Scientist: Which target is this, and how does the starting design sit on it?

Colleague: The target is a NUDIX hydrolase domain-like protein from Mucorales; Nudix enzymes typically hydrolyse nucleoside diphosphate compounds. The binder is a nanobody, and residues are numbered sequentially along each chain.

Target sequence: EYGLTAREGRANNTVDENGIRQVAGCLPIDPINHRFLLITSTSDKNVWVIPKGGWEQDETVRQAAMRETWEEAGVKGPLTRHIGTFVEKAREGGIRAHHWIYEMEIREVAQRFPEEHKRERRW
Starting design: EVQLVESGGGLVQAGGFLRLSCELRGSTSSGYTIAWFRQAPGKEREFVAGMFLITFYAEFVKGRFTISRDNAKSTVYLQMSSLKPEDTAIYFCARRSGLAVAYRAENYDYWGRGTQVTVSS

In the starting model, all three CDR loops touch the target. In CDR1, the binder's S30 hydrogen-bonds to the backbone of the target's V87. In CDR2, L53 rests against the target's F86 and I54 against its F36. In CDR3, L99 also meets F86, V101 covers L38 and pairs backbone to backbone with W48, R104 lies along N46, and N107 hydrogen-bonds to D44. Structures and binding outcomes alike are computed estimates, and only experiments could confirm them.

Scientist: Take L to G at position 99 with A to S at position 100, both in CDR3. Is that variant a poorer binder of the target than the current lead, the starting design?

Colleague: Yes, a far poorer binder by prediction, so the starting design stays in the lead. The binder's L99 covers the target's F86, while A100 only grazes V47, W48 and V49. With both edits, the model settles on no reliable placement, so there are no new contacts to read. Glycine has no side chain to cover F86, which probably hurts, though the two edits aren't separated.

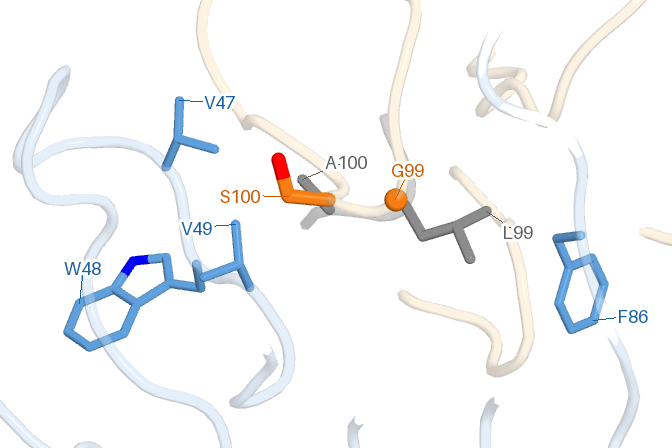
Close-up of L to G at position 99 and A to S at position 100, laid onto the earlier design's pose, with old side chains gray, new ones orange and the target's V47, W48, V49 and F86 blue. In every panel, a dashed line is a polar contact in that particular model; the text counts only contacts that most of the models share.

Scientist: Now T to P at position 28 in CDR1, with V to I at position 101 in CDR3. Does the pair strengthen or weaken the complex with the target?

Colleague: It does neither, according to the predictions, and the current lead is unchanged. Residue 28 lightly touches the target's K89 before and after. At 101, isoleucine keeps valine's contact with L38 and the backbone pairing with W48, and adds side-chain contact with W48. Both are greasy side chains of similar size, which may be why little changes.

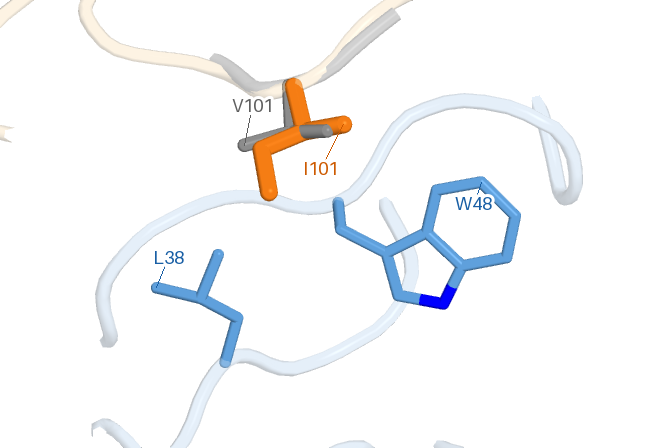
Close-up of V to I at position 101, with the target's L38 and W48.

Scientist: Next, G to F at position 31 in CDR1 and N to D at position 107 in CDR3. Does this variant gain or lose affinity relative to the current lead?

Colleague: It gains affinity in the predictions, and both edits carry forward. G31 only brushed the target's V87; F31 lies against K52, F86, E88 and H99. At 107, the hydrogen bond to the target's D44 gives way to an acid near an acid, normally unfavorable, but the binder's R104 now forms a salt bridge with D44. The broad new aromatic surface at 31 likely helps, though the edits came together.

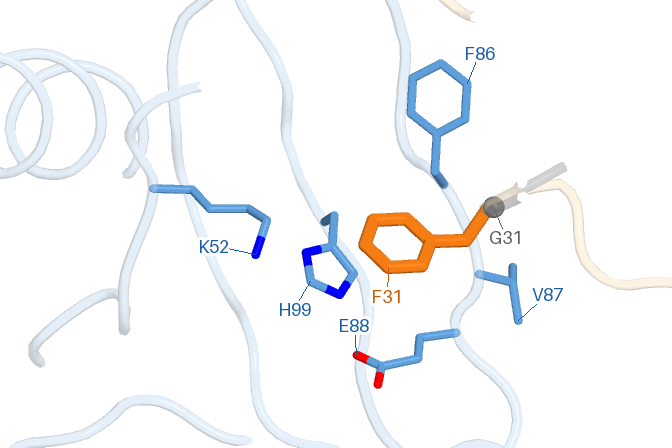
Close-up of G to F at position 31, with the target's K52, F86, V87, E88 and H99.

Scientist: What about S to Y at position 30 in CDR1 and A to F at position 100 in CDR3? Does the variant retain, exceed or fall short of the current lead's binding?

Colleague: It is predicted to fall short, so neither edit is kept. S30 had been touching the target's F86 and hydrogen-bonding to the backbone of V87. Y30 loses that bond and only skims F86, while the binder's F31 also loses its contact with F86. F100 does gain contact with V47 and V49, but that doesn't rescue the variant. Tyrosine's bulk may be a poor fit where a small serine sat.

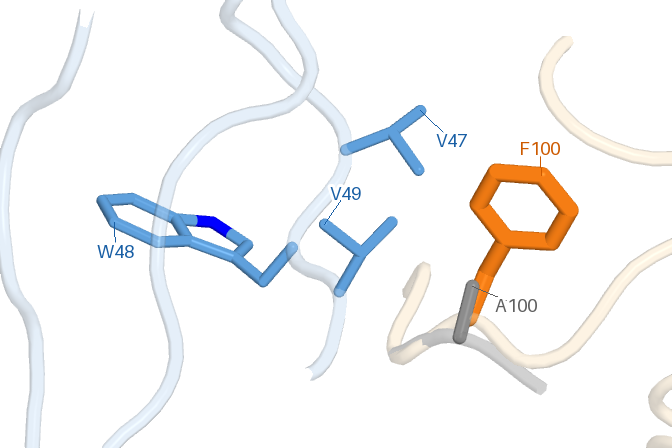
Close-up of A to F at position 100, with the target's V47, W48 and V49.

Scientist: Try S to T at position 30 instead, with F to M at position 52 in CDR2. Does that render the binder less effective?

Colleague: No, more effective by prediction, and both edits join the current lead. T30 keeps the side-chain hydrogen bond to the backbone of the target's V87 and adds a backbone-to-backbone one. M52, like F52 before it, makes only light contact, now with L38 and I50. Nearby, the binder's L53 trades the target's I83 for I50, and L99 is back against F86. Threonine keeps serine's hydroxyl and stays small, which probably suits this spot, but F to M at 52 could share the credit.

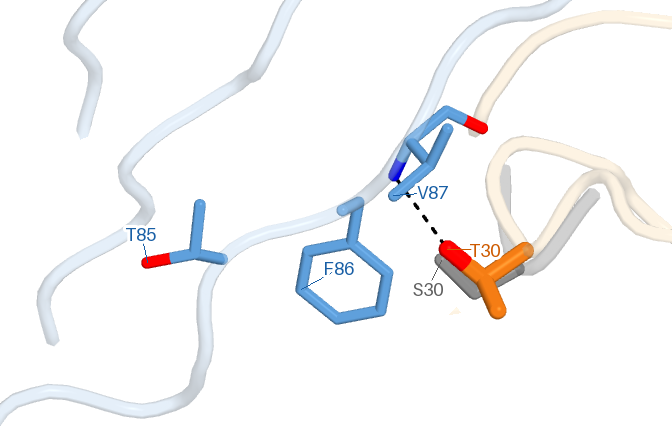
Close-up of S to T at position 30, with the target's T85, F86 and V87.

Scientist: Now two lysines in CDR3: V to K at position 101 and Y to K at position 103. Is this variant a poorer binder than the current lead?

Colleague: No, the predictions make it a better one, and both lysines are kept. K101 still covers the target's L38 and pairs with W48 through the backbone, and it touches W48's side chain too. Residue 103 has no steady target contact either way. The binder's A102 moves into closer contact with V47. Lysine's long chain can cover greasy surface while carrying a charge, which may help at 101, but no acidic partner shows up there.

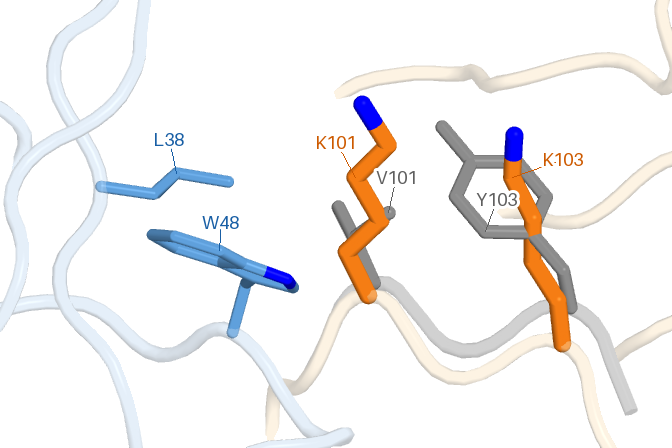
Close-up of V to K at position 101 and Y to K at position 103, with the target's L38 and W48.

Scientist: Three edits next: S to D at position 29 in CDR1, then K to R at position 101 and D to E at position 109 in CDR3. Do they strengthen or weaken the complex?

Colleague: They strengthen it, in the computed ranking, and all three carry forward. S29 hydrogen-bonded to the backbone of the target's V87 and touched K89; D29 gives up the bond but stays against K89. R101 keeps L38 and the backbone pairing with W48, though not the side-chain contact. E109 forms a salt bridge with R91, which D109 only grazed. Placing acids beside the target's basic K89 and R91 is a plausible reason, but no single edit can claim the gain.

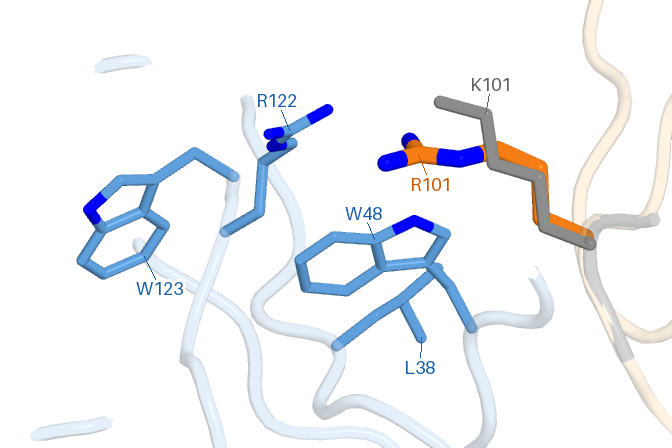
Close-up of K to R at position 101, with the target's L38, W48, R122 and W123.

Scientist: Then F to Y at position 31 and E to W at position 109. Does the variant gain or lose affinity against the current lead?

Colleague: Neither gain nor loss is predicted, so the current lead stands. Y31 keeps the target's F86, E88 and H99 and the backbone pairing with V87, losing only K52. W109 has no steady contact, so the salt bridge to R91 is gone. Elsewhere, the binder's L53 picks up I101. Tyrosine is still aromatic, which may be enough at 31, and the bridge at 109 looks dispensable here.

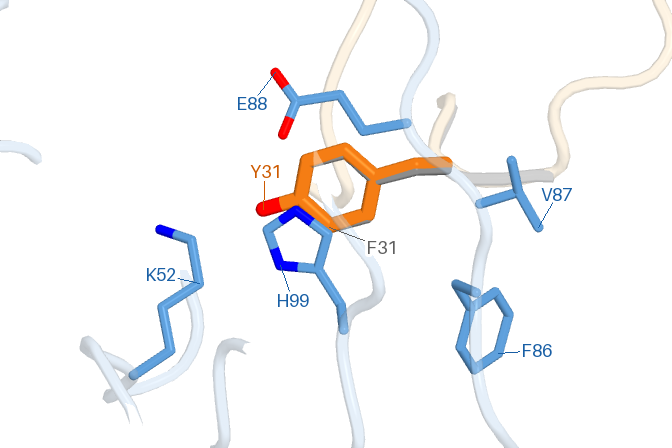
Close-up of F to Y at position 31, with the target's K52, F86, V87, E88 and H99.

Scientist: How about D to K at position 29 in CDR1 with L to F at position 53 in CDR2? Does it retain, exceed or fall short of the current lead's binding?

Colleague: It falls far short in the predictions, and both edits are dropped. In the lead, D29 sits against the target's K89, and L53 nestles among L27, I50 and F86. The variant gets no trustworthy placement. K29 would put like charge near K89, and phenylalanine is bulkier than leucine; either could contribute, and the pair doesn't tell us which.

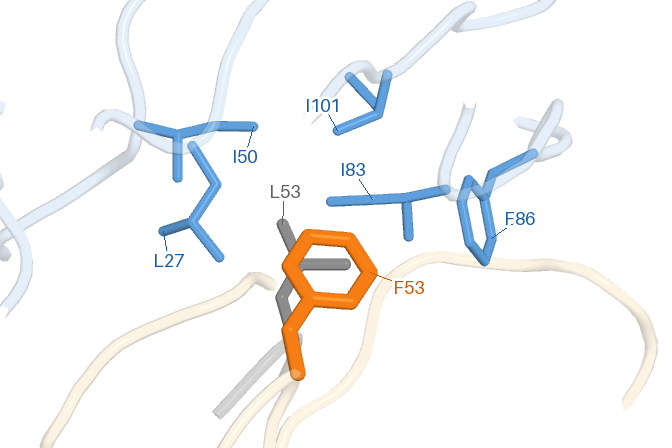
Close-up of L to F at position 53, with the target's L27, I50, I83, F86 and I101.

Scientist: And T to F at position 30 with L to W at position 53? Does this make the binder less effective?

Colleague: Yes, much less effective by prediction; the current lead is unchanged. T30 holds the target's V87 through both side-chain and backbone hydrogen bonds, and L53 again fills the space by L27, I50 and F86. The modelled complex is too uncertain to show what replaces them. Phenylalanine has no hydroxyl to make the side-chain bond, and tryptophan is much larger than leucine, so either edit may be at fault.

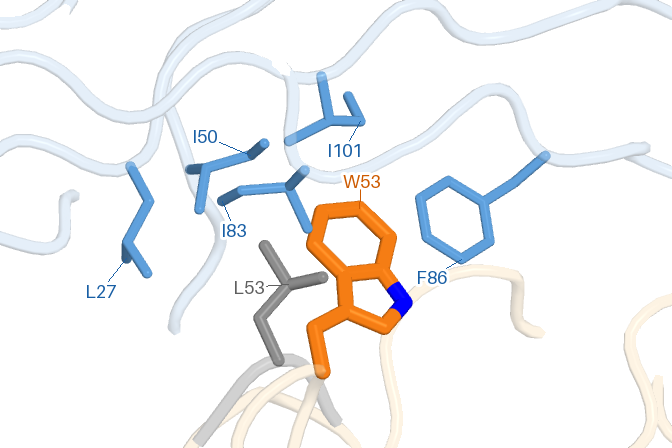
Close-up of L to W at position 53, with the target's L27, I50, I83, F86 and I101.

Scientist: Consider F to L at position 31 and R to H at position 101. Is that a poorer binder than the current lead?

Colleague: Yes, far poorer in the computed ranking, and neither edit is kept. Yet much survives: L31 still meets the target's F86, E88 and H99 and pairs with V87, and H101 keeps L38 and the backbone pairing with W48. The binder's L53 gains I83, while L99 loses F86 and E109 loses R91. Leucine lacks an aromatic ring and histidine is shorter than arginine, but the contacts don't fully explain so large a drop.

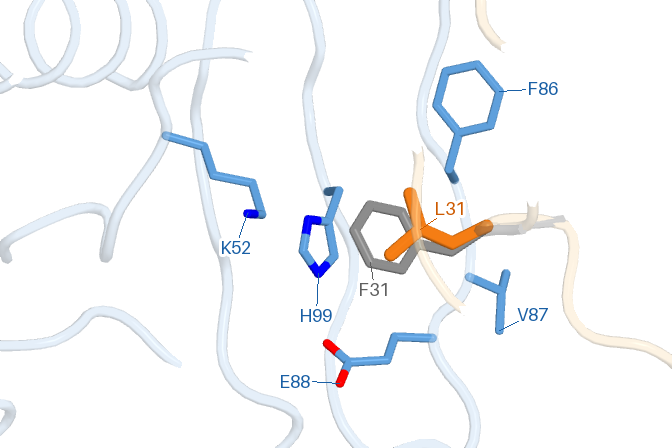
Close-up of F to L at position 31, with the target's K52, F86, V87, E88 and H99.

Scientist: In CDR2, M to F at position 52 beside L to N at position 53. Does that strengthen or weaken the complex?

Colleague: It weakens it badly, the predictions say, so the lead keeps M52 and L53. M52 only skims the target's I50, whereas L53 is buried against L27, I50 and F86. No dependable arrangement emerges for the variant. Asparagine is polar and a likely misfit among those greasy residues, though F52 arrived with it.

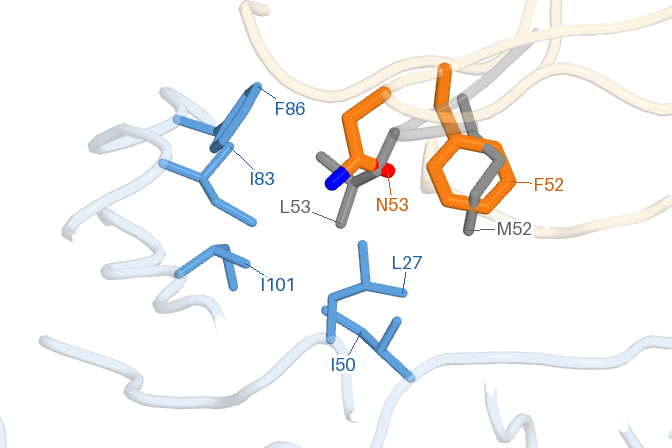
Close-up of L to N at position 53 and M to F at position 52, laid onto the earlier design's pose, with the target's L27, I50, I83, F86 and I101.

Scientist: D to S at position 29 with R to V at position 101 restores two starting residues. Does the variant gain or lose affinity?

Colleague: It loses affinity by prediction, and the current lead stays. S29 regains its hydrogen bond to the backbone of the target's V87 and still touches K89. V101 keeps L38 and the backbone pairing with W48. So the listed contacts look no worse. What does disappear is charge, an acid near K89 and a base at 101, and that may be the cost.

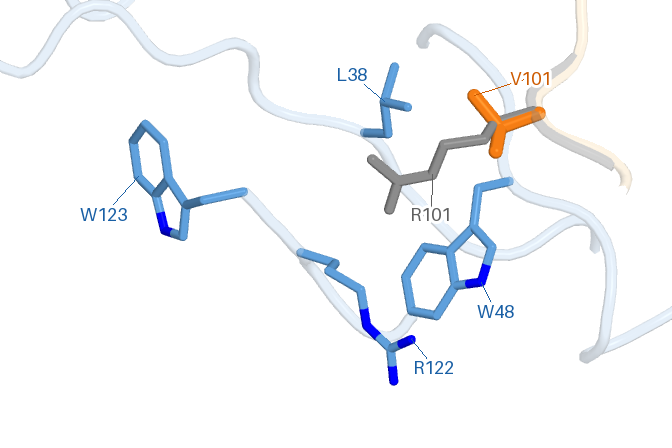
Close-up of R to V at position 101, with the target's L38, W48, R122 and W123.

Scientist: Back in CDR2, L to M at position 53 and I to Y at position 54. Does the variant retain, exceed or fall short of the current lead's binding?

Colleague: It is expected to fall far short, so both edits are discarded. M53 keeps the target's L27 and I50 and adds I83 and I101, but loses F86. Y54 touches L27 and F36 just as I54 does. Tyrosine is larger and more polar than isoleucine, which may not suit that greasy patch, but the contacts leave most of the fall unexplained.

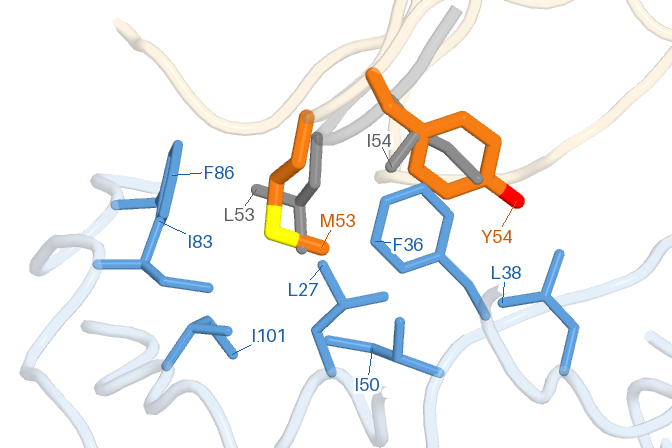
Close-up of L to M at position 53 and I to Y at position 54, with the target's L27, F36, L38, I50, I83, F86 and I101.

Scientist: Three together: F to W at position 31, I to P at position 54 and A to G at position 102. Do they render the binder less effective?

Colleague: Yes, far less effective in the predictions, and the current lead holds. W31 keeps all of F31's contacts and adds the target's I101; P54 still meets L27 and F36; G102 loses a light touch on V47. Around them, the binder's L53 swaps I50 for I83, M52 gains L38, and L99 loses F86. Tryptophan's extra bulk might disturb its neighbors, but with three edits the cause stays open.

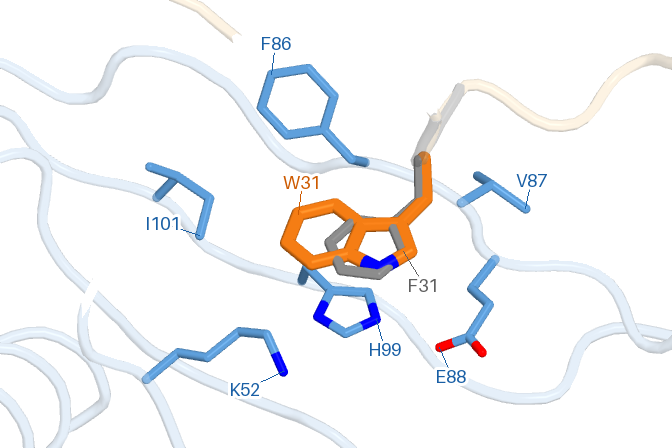
Close-up of F to W at position 31, with the target's K52, F86, V87, E88, H99 and I101.

Scientist: S to N at position 27 in CDR1 and R to P at position 101 in CDR3. Is this a poorer binder than the current lead?

Colleague: Yes, a far poorer one by prediction; neither edit carries forward. S27 merely grazes the target's K89, while R101 covers L38 and pairs with W48 through its backbone. The variant's pose can't be trusted. Proline stiffens the backbone and removes the positive charge, so it is the likelier culprit, though not a proven one.

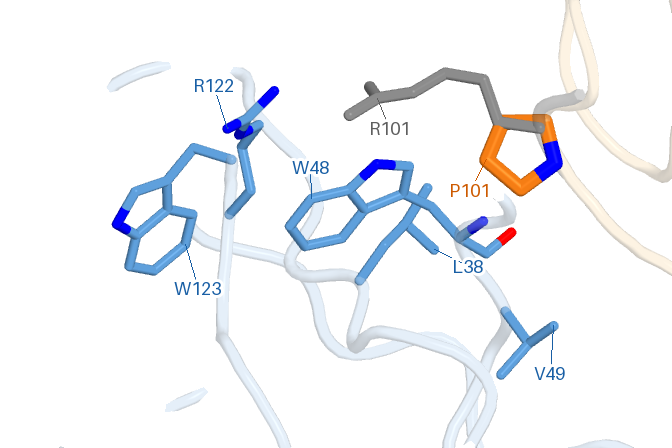
Close-up of R to P at position 101, laid onto the earlier design's pose, with the target's L38, W48, V49, R122 and W123.

Scientist: L to V at position 53 with A to F at position 100: does that strengthen or weaken the complex?

Colleague: It weakens it greatly, as modelled, and the lead is untouched. L53 reaches the target's L27, I50 and F86, and A100 lightly touches V47, W48 and V49. Again, no firm placement comes out. Valine is greasy but shorter than leucine, so it may fill the space less well, while F100 adds bulk. The blame can't be divided.

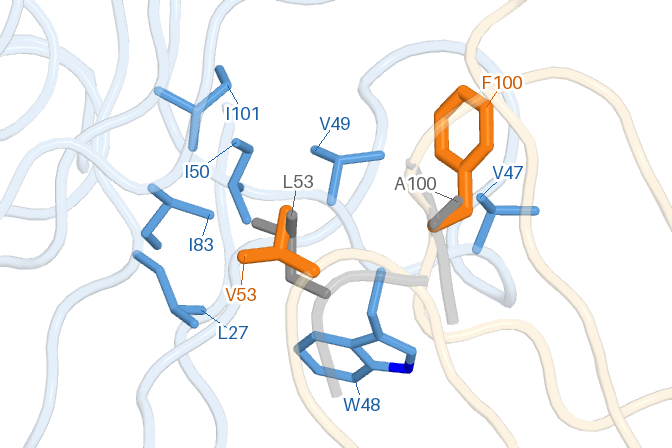
Close-up of L to V at position 53 and A to F at position 100, with the target's L27, V47, W48, V49, I50, I83 and I101.

Scientist: And D to N at position 107 with E to K at position 109, both in CDR3. Does the variant gain or lose affinity?

Colleague: Neither is predicted, so the current lead stays as it was. N107 hydrogen-bonds to the target's D44 and touches V47, where D107 had set like charges close together. In exchange, the binder's R104 loses its salt bridge with D44, and K109 loses the one with R91. The new contacts may offset the lost ones.

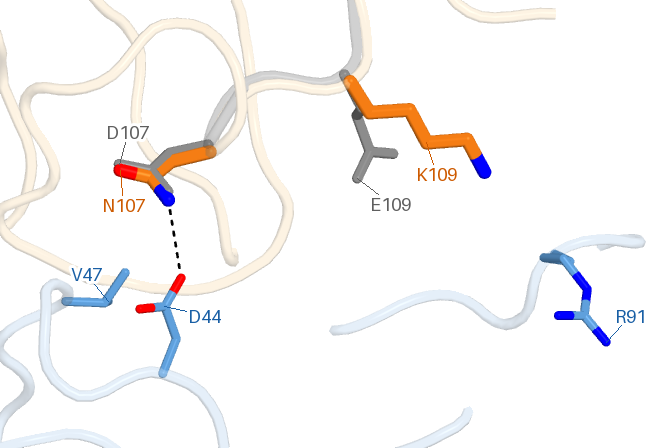
Close-up of D to N at position 107 and E to K at position 109, with the target's D44, V47 and R91.

Scientist: Which design is the overall best, then?

Colleague: The one carrying D29, T30, F31, M52, R101, K103, D107 and E109. It is predicted to bind far better than the starting design, with a confidently modelled interface.

Final design: EVQLVESGGGLVQAGGFLRLSCELRGSTDTFYTIAWFRQAPGKEREFVAGMMLITFYAEFVKGRFTISRDNAKSTVYLQMSSLKPEDTAIYFCARRSGLARAKRAEDYEYWGRGTQVTVSS

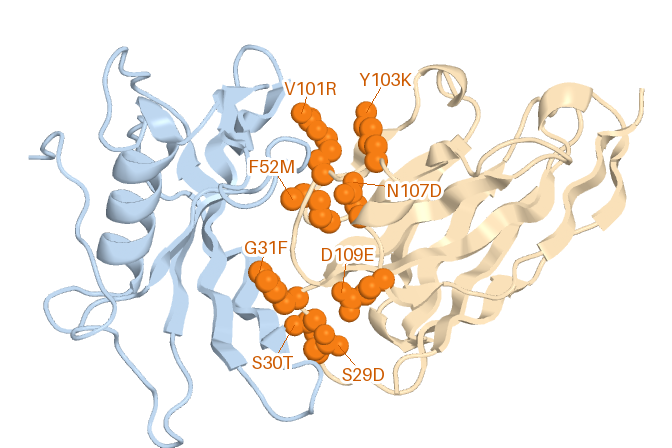
The whole final complex, with the target pale blue, the binder pale orange and the side chains that differ from the start shown as orange spheres.

Scientist: What does this target want from a binder?

Colleague: The predictions favor a greasy center with hydrogen bonds and charge around it. In CDR2, keep leucine at 53, against the target's L27, I50 and F86: F, W, N, M and V all coincide with large predicted losses, though always alongside another edit. Isoleucine at 54 also looks worth keeping, as does leucine at 99 against F86, on thinner evidence.

In CDR1, position 31 favors phenylalanine or tyrosine; leucine and tryptophan appear only in failing combinations. Position 30 wants a small side chain with a hydroxyl, best as threonine, to hold the backbone of V87. An acid at 29 seems to suit the nearby K89.

In CDR3, position 101 favors a long, positively charged side chain over L38, with its backbone paired to W48. Avoid proline there, and be wary of histidine and a return to valine. Leave alanine at 100, since serine and phenylalanine both accompany losses. Positions 107 and 109 are more forgiving: the salt bridge from E109 to R91 can go without a predicted penalty in two variants. Contacts alone can mislead, too, because several variants keep most of theirs and still rank far lower.